Engineer: The target is a chloramphenicol phosphotransferase-like protein from Actinomycetes: MGEGAADGVRREPCEAARRRRCSERAGRRVVVDGAGFGGNPFRAWSRCLYCGAVMTQVIVLNGGSSSGKSGIARCLQAVLPDPWLALGTDTLVDAMPASMQTSDGGIEFAPDGEVSVGPEFRTLEAAWIEGIAAMARAGARVIVDEVFLGGAESQRRWQKALGDLGDLGVLWVGVRCDAAIAAGREVARGDRTIGMAASQADLVHEGVVYDLEVDTAHAESMECARTIAVHVR

The starting design is an 82-residue minibinder: PSEAETRRFYRAYMKAFLKAQKEMQKPSYKALRAAEKKLAKVSAKAKREDVLVKFYLKNRAIEKKYQPRFDKAEEKYERALA

Where do they meet?

Analyst: The binder's second helix lies across target Val93, Val117, Phe121, Leu149 and Met196, with charged residues around that patch. Its first helix reaches the target loop containing Gly190 and Asp191. Every structure and binding effect described here is computed rather than measured.

Engineer: The first candidate is Ala35Phe, in the binder's first helix, where alanine has no consistent contact. What happens?

Analyst: Computed binding goes up sharply, and this becomes the running best. The phenylalanine rests against target Ser199, and the binder shifts, bringing its Met24 to target Asp191 and its Ser28 to target Thr193 and Ile194. Salt bridges to target Asp90 and Asp94 are lost, but seating the first helix more closely probably outweighs that.

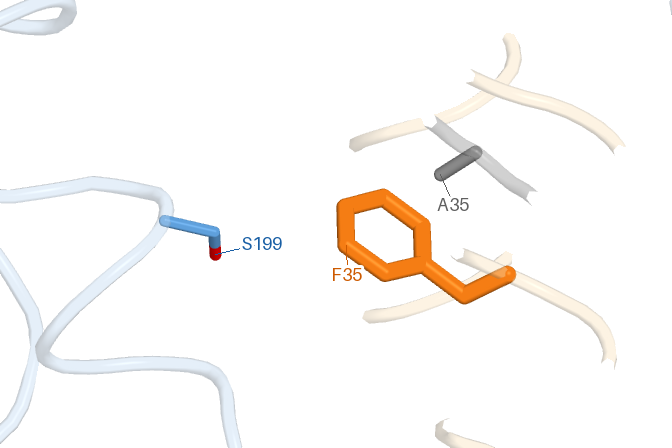
Ala35Phe is shown beside target Ser199, with the old side chain gray, the new one orange and target residues blue. In every panel, a dashed line is a polar contact in that particular model; the discussion ignores those that don't recur across predictions.

Engineer: In the second helix, binder Asn59 hydrogen-bonds to target Thr193 and touches Met196. What about Asn59Trp?

Analyst: It ranks far lower and is dropped. Tryptophan finds no stable partner, and binder Gln21 and Met24 lose contacts with target Gly190 and Asp191. The ring is probably too bulky to fit beside this loop.

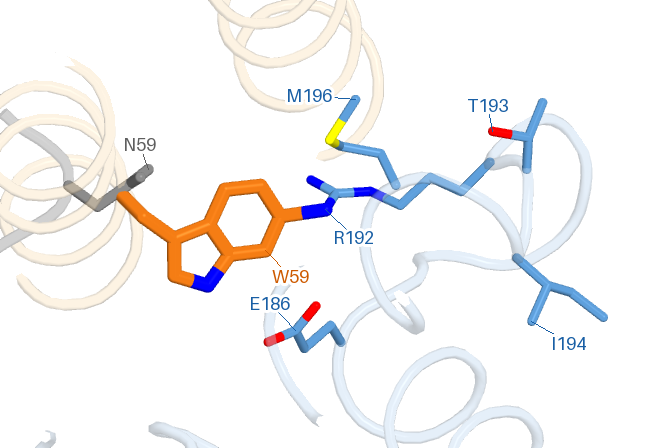
Asn59Trp is shown with target Arg192, Thr193 and Met196.

Engineer: Next is Tyr56Ser/Leu57Tyr. The original tyrosine touches target Thr89, Val93, Leu149 and Met196 and hydrogen-bonds to Asp90, while the leucine meets target Val93 and Phe121.

Analyst: The calculation strongly disfavors the pair, so the running best stands. No reliable bound arrangement emerges. Removing one ring may leave a cavity while adding another crowds the patch, but their effects cannot be separated.

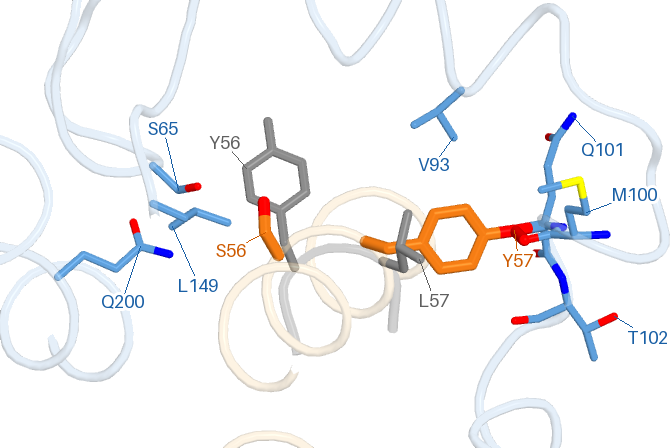
Tyr56Ser/Leu57Tyr is shown with target residues including Val93, Met100 and Leu149.

Engineer: How does Leu52His fare? That second-helix leucine lies against target Leu149 and Leu203.

Analyst: It is predicted to improve binding and is carried forward. Histidine keeps both neighbors. Binder Lys54 gains a hydrogen bond to the backbone of target Ser116 and contact with Val117, while binder Arg48 loses target Leu203 and Glu206. A small repositioning may be responsible, since the histidine's own contacts do not explain the gain.

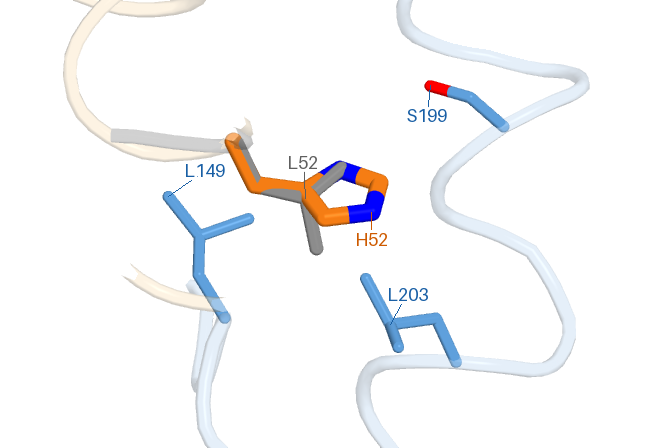
Leu52His is shown with target Leu149, Ser199 and Leu203.

Engineer: On the first helix, binder Phe17 covers target Gly190 and Asp191. What does Phe17His do?

Analyst: Computed binding is about the same, and phenylalanine stays. Histidine only grazes target Arg189 and Gly190, and binder Gln21 loses its hydrogen bond to that glycine's backbone. These contacts apparently contribute little.

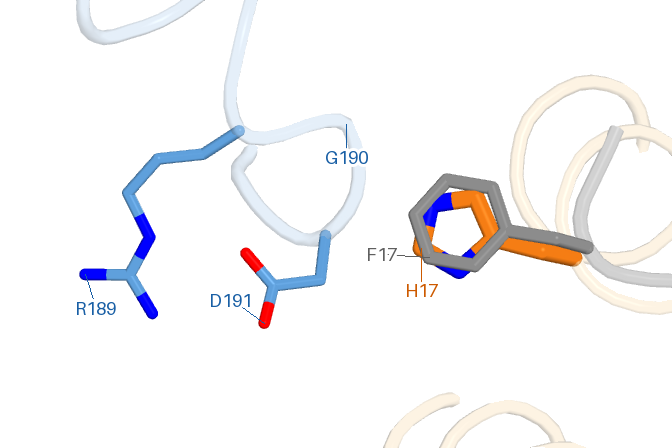
Phe17His is shown with target Arg189, Gly190 and Asp191.

Engineer: And Phe35Ala/Lys54Ala? The phenylalanine meets target Ser199. The lysine, on the second helix, lies along target Ile107, Phe109, Ser116 and Val117, bonding to the serine's backbone.

Analyst: This is expected to hurt binding badly and is not kept. The binder can no longer be placed with confidence. The earlier gain at position 35 suggests that losing the ring matters, while the lysine's share is unknown.

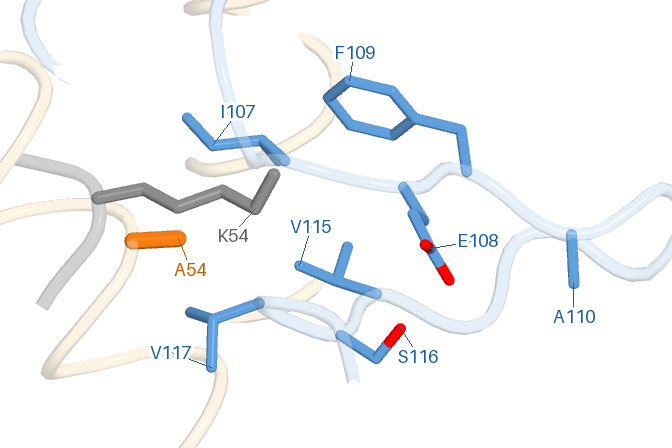
Lys54Ala is shown with target residues including Ile107, Phe109, Ser116 and Val117.

Engineer: What about Phe17Asn, which removes the ring lying on target Gly190 and Asp191?

Analyst: It ranks about level with the running best, which stays. Asparagine makes no lasting contact, binder Gln21 again loses its hydrogen bond, and binder Lys64 gains one to target Gln101. A ring at position 17 seems dispensable.

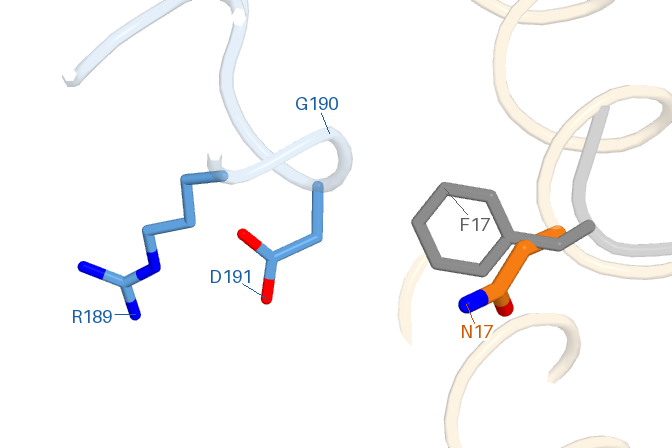
Phe17Asn is shown with target Arg189, Gly190 and Asp191.

Engineer: Phe17Trp/Asn59Ser changes that same phenylalanine, along with the asparagine beside target Thr193 and Met196. How does it compare?

Analyst: Predicted binding hardly moves, and neither replacement is kept. Tryptophan touches target Asp191, serine retains only target Met196, and binder Lys64 gains a salt bridge to target Asp94. Position 59 may tolerate a small side chain without the hydrogen bond, although the two replacements could be offsetting each other.

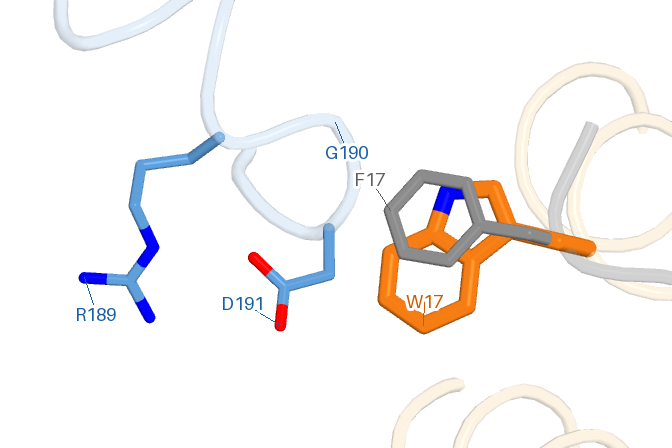
Phe17Trp is shown with target Arg189, Gly190 and Asp191.

Engineer: Binder Ala34, in the first helix, just brushes target Ile107. What comes of Ala34His?

Analyst: The calculation has no real preference, so alanine remains. Histidine makes only glancing contact with target Phe109, which suggests that this position is too peripheral to add much.

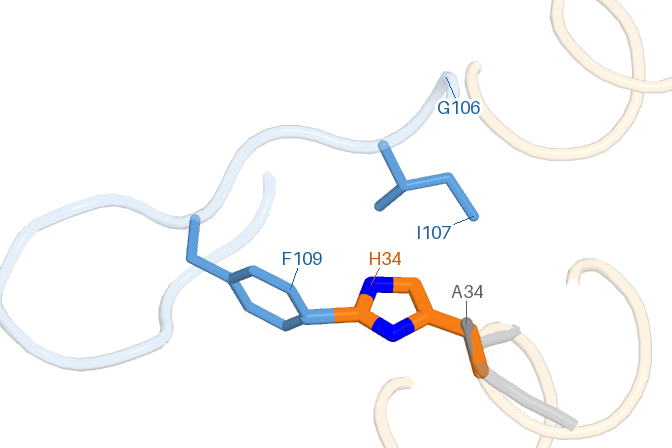
Ala34His is shown with target Gly106, Ile107 and Phe109.

Engineer: Now take Phe55Glu/Asn59Gly. This second-helix phenylalanine sits against target Gly195 and Met196, and the asparagine against target Thr193 and Met196.

Analyst: Computed binding goes down steeply, and the pair is discarded. There is no trustworthy pose to inspect. Glutamate would put a charge against a nonpolar surface, and glycine tends to destabilize helices, so either or both could be responsible.

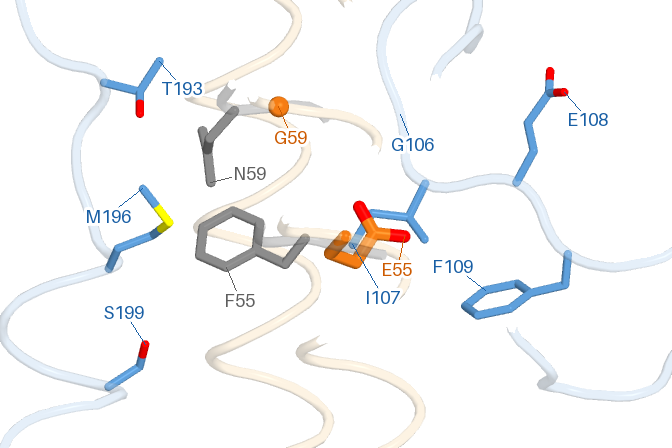
Phe55Glu/Asn59Gly is laid onto the running best's pose, with target residues including Ile107, Thr193 and Met196.

Engineer: What about Asn59Asp/Glu63Gln? Both original residues hydrogen-bond to target Thr193 from the second helix, and the glutamate also reaches that threonine's backbone and target Arg192.

Analyst: The pair is predicted to impair binding and is left behind. Aspartate keeps the asparagine's contacts. Glutamine stays near target Arg192 but trades Thr193 for the backbone of Asp191, and binder Lys54 loosens its hold on target Ser116 and Val117. Moving the negative charge along the helix may suit the loop less well, though neither replacement can be singled out.

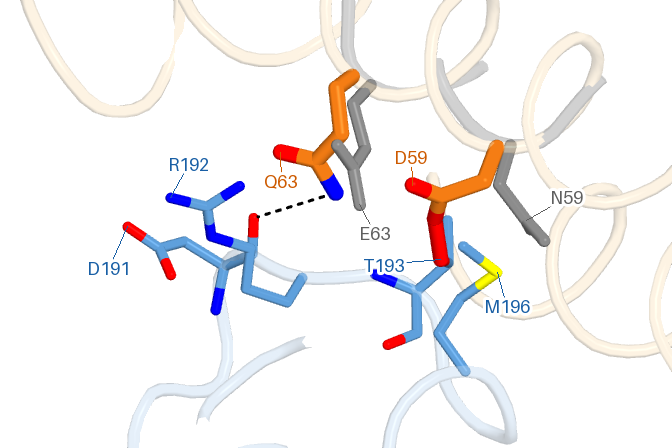
Asn59Asp/Glu63Gln is shown with target Asp191, Arg192, Thr193 and Met196.

Engineer: Gln25Arg/Gln67Arg alters both helices. Binder Gln25 has no regular partner, and Gln67 only skims target Asp191 and Arg192. What is the result?

Analyst: This candidate ranks higher and becomes the running best. Binder Arg67 forms a salt bridge with target Asp191, despite approaching the target's positive Arg189. Binder Arg25 lightly touches target Val187, Gly190 and Ile194. The salt bridge is a plausible reason, but the credit belongs to the pair.

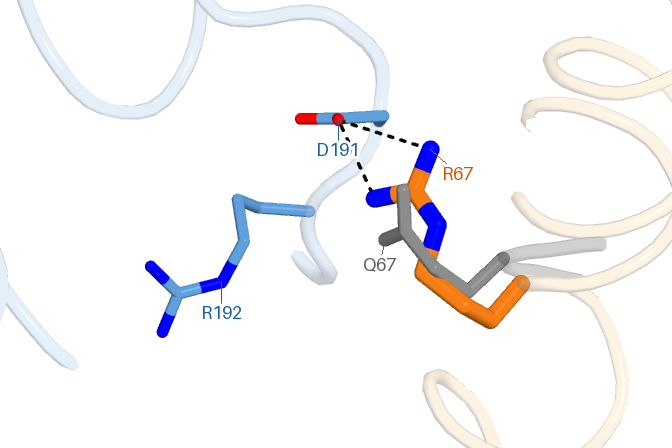
Gln67Arg is shown with target Asp191 and Arg192.

Engineer: Binder Arg60, in the second helix, forms salt bridges with target Asp90 and Asp94 and leans on Val93. What does Arg60Ile do?

Analyst: Computed binding is essentially unchanged, and arginine stays. Isoleucine keeps only target Val93. The salt bridges may earn little more than it costs to strip water from their charges.

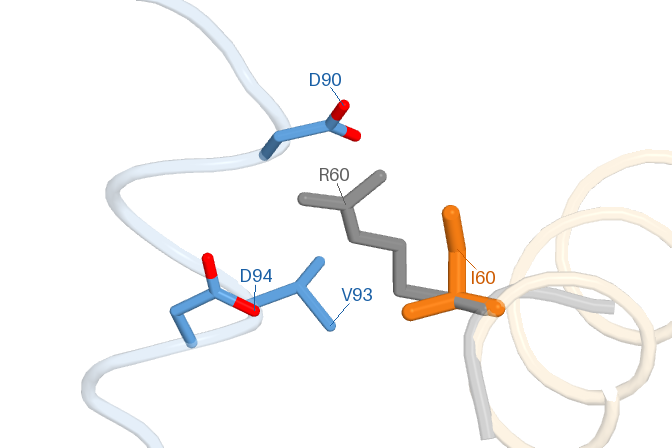
Arg60Ile is shown with target Asp90, Val93 and Asp94.

Engineer: And Glu63His? The glutamate now pairs with target Arg192 and hydrogen-bonds to both the side chain and backbone of Thr193.

Analyst: It is disfavored by the calculation and not adopted. Histidine hydrogen-bonds to target Arg192, but the salt bridge and the bonds to Thr193 disappear. A carboxylate seems better able to engage both residues at once.

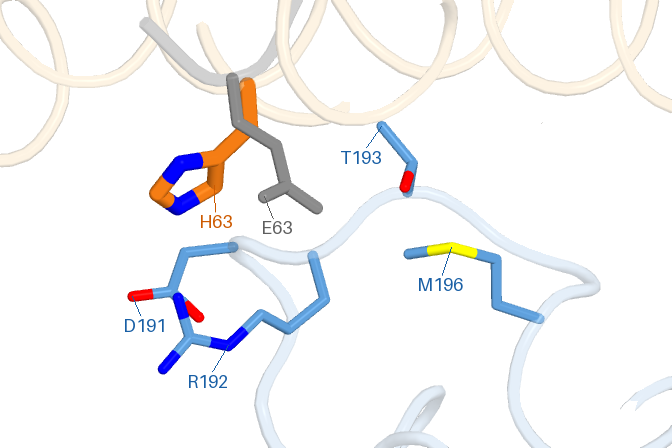
Glu63His is shown with target Asp191, Arg192, Thr193 and Met196.

Engineer: His52Ser shortens the side chain touching target Leu149 and Leu203. How does it rank?

Analyst: About the same, so histidine is retained. Serine reaches only target Leu149, which makes the ring and the Leu203 contact look unnecessary. With histidine favored over leucine, the preference here may be for polarity.

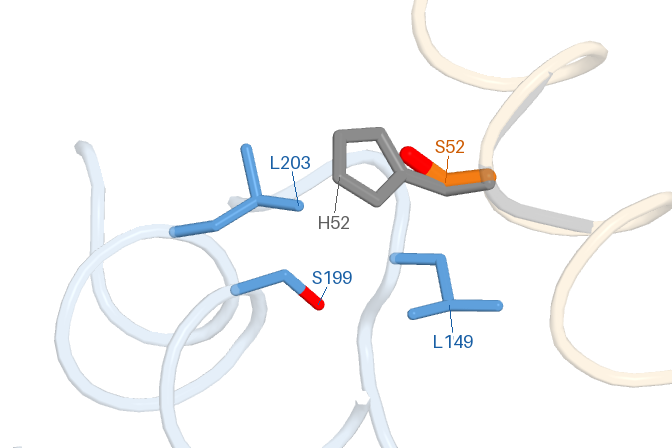
His52Ser is shown with target Leu149, Ser199 and Leu203.

Engineer: What about Tyr56Phe? The tyrosine sits among target Thr89, Val93 and Met196 and hydrogen-bonds to Asp90.

Analyst: Predicted binding holds steady, and tyrosine stays. Phenylalanine gives up the hydrogen bond, keeps the other neighbors and adds target Leu149. The ring probably matters more than the hydroxyl.

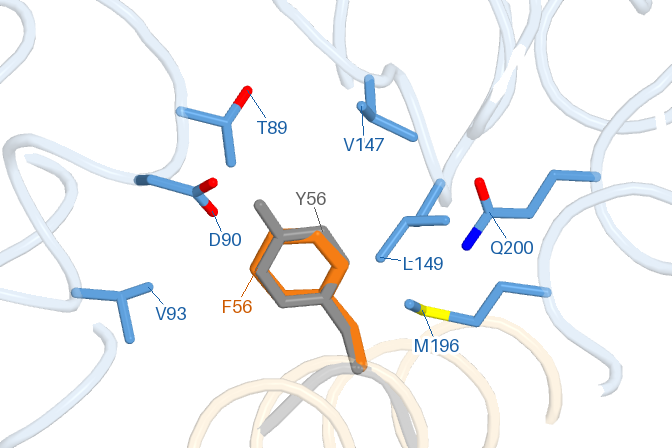
Tyr56Phe is shown with target residues including Thr89, Asp90, Val93, Leu149 and Met196.

Engineer: What happens with Asn59His, where asparagine bonds to target Thr193 and rests against it and Met196?

Analyst: It is predicted to impair binding severely and is set aside. Histidine still hydrogen-bonds to target Thr193 and touches Met196, so the contacts hardly explain so large a drop. Given the tryptophan and serine candidates, limited room is the likeliest reason.

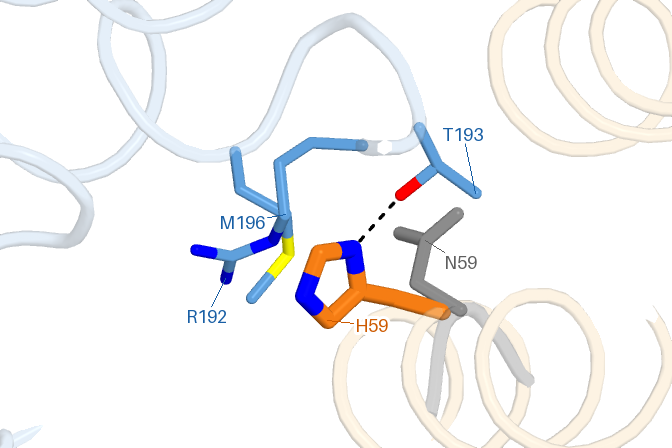
Asn59His is shown with target Arg192, Thr193 and Met196.

Engineer: Which design ranks highest overall?

Analyst: The one carrying Gln25Arg/Ala35Phe/Leu52His/Gln67Arg, which ranks far above the start and has a confidently predicted interface: PSEAETRRFYRAYMKAFLKAQKEMRKPSYKALRAFEKKLAKVSAKAKREDVHVKFYLKNRAIEKKYRPRFDKAEEKYERALA

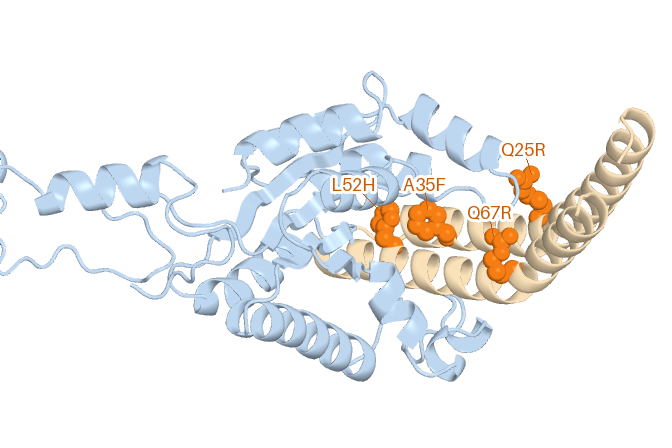
The whole complex is shown with the target pale blue, the binder pale orange and the side chains that differ from the start as orange spheres.

Engineer: So what does this target want from a binder?

Analyst: The predictions favor a second helix that covers the target's nonpolar patch, supported from the first helix by Phe35 against target Ser199. Binder Val53, Phe55, Leu57 and either tyrosine or phenylalanine at 56 supply that cover, and binder Lys54 lies along the target loop around Ser116. The case for positions 54, 55 and 57 rests on contacts and paired replacements, and that for 53 on contacts alone. At 52, a polar residue such as histidine or serine appears preferable to leucine.

Facing the target loop from Asp191 to Thr193, the predictions favor a small neutral polar residue at binder position 59, glutamate at 63, and the arginines at 25 and 67 taken together. Binder positions 17, 34 and 60 tolerate the replacements examined. The calculation argues against bulky rings at 59, histidine at 63, alanine at 35, and paired replacements that strip large side chains from positions 54 to 56.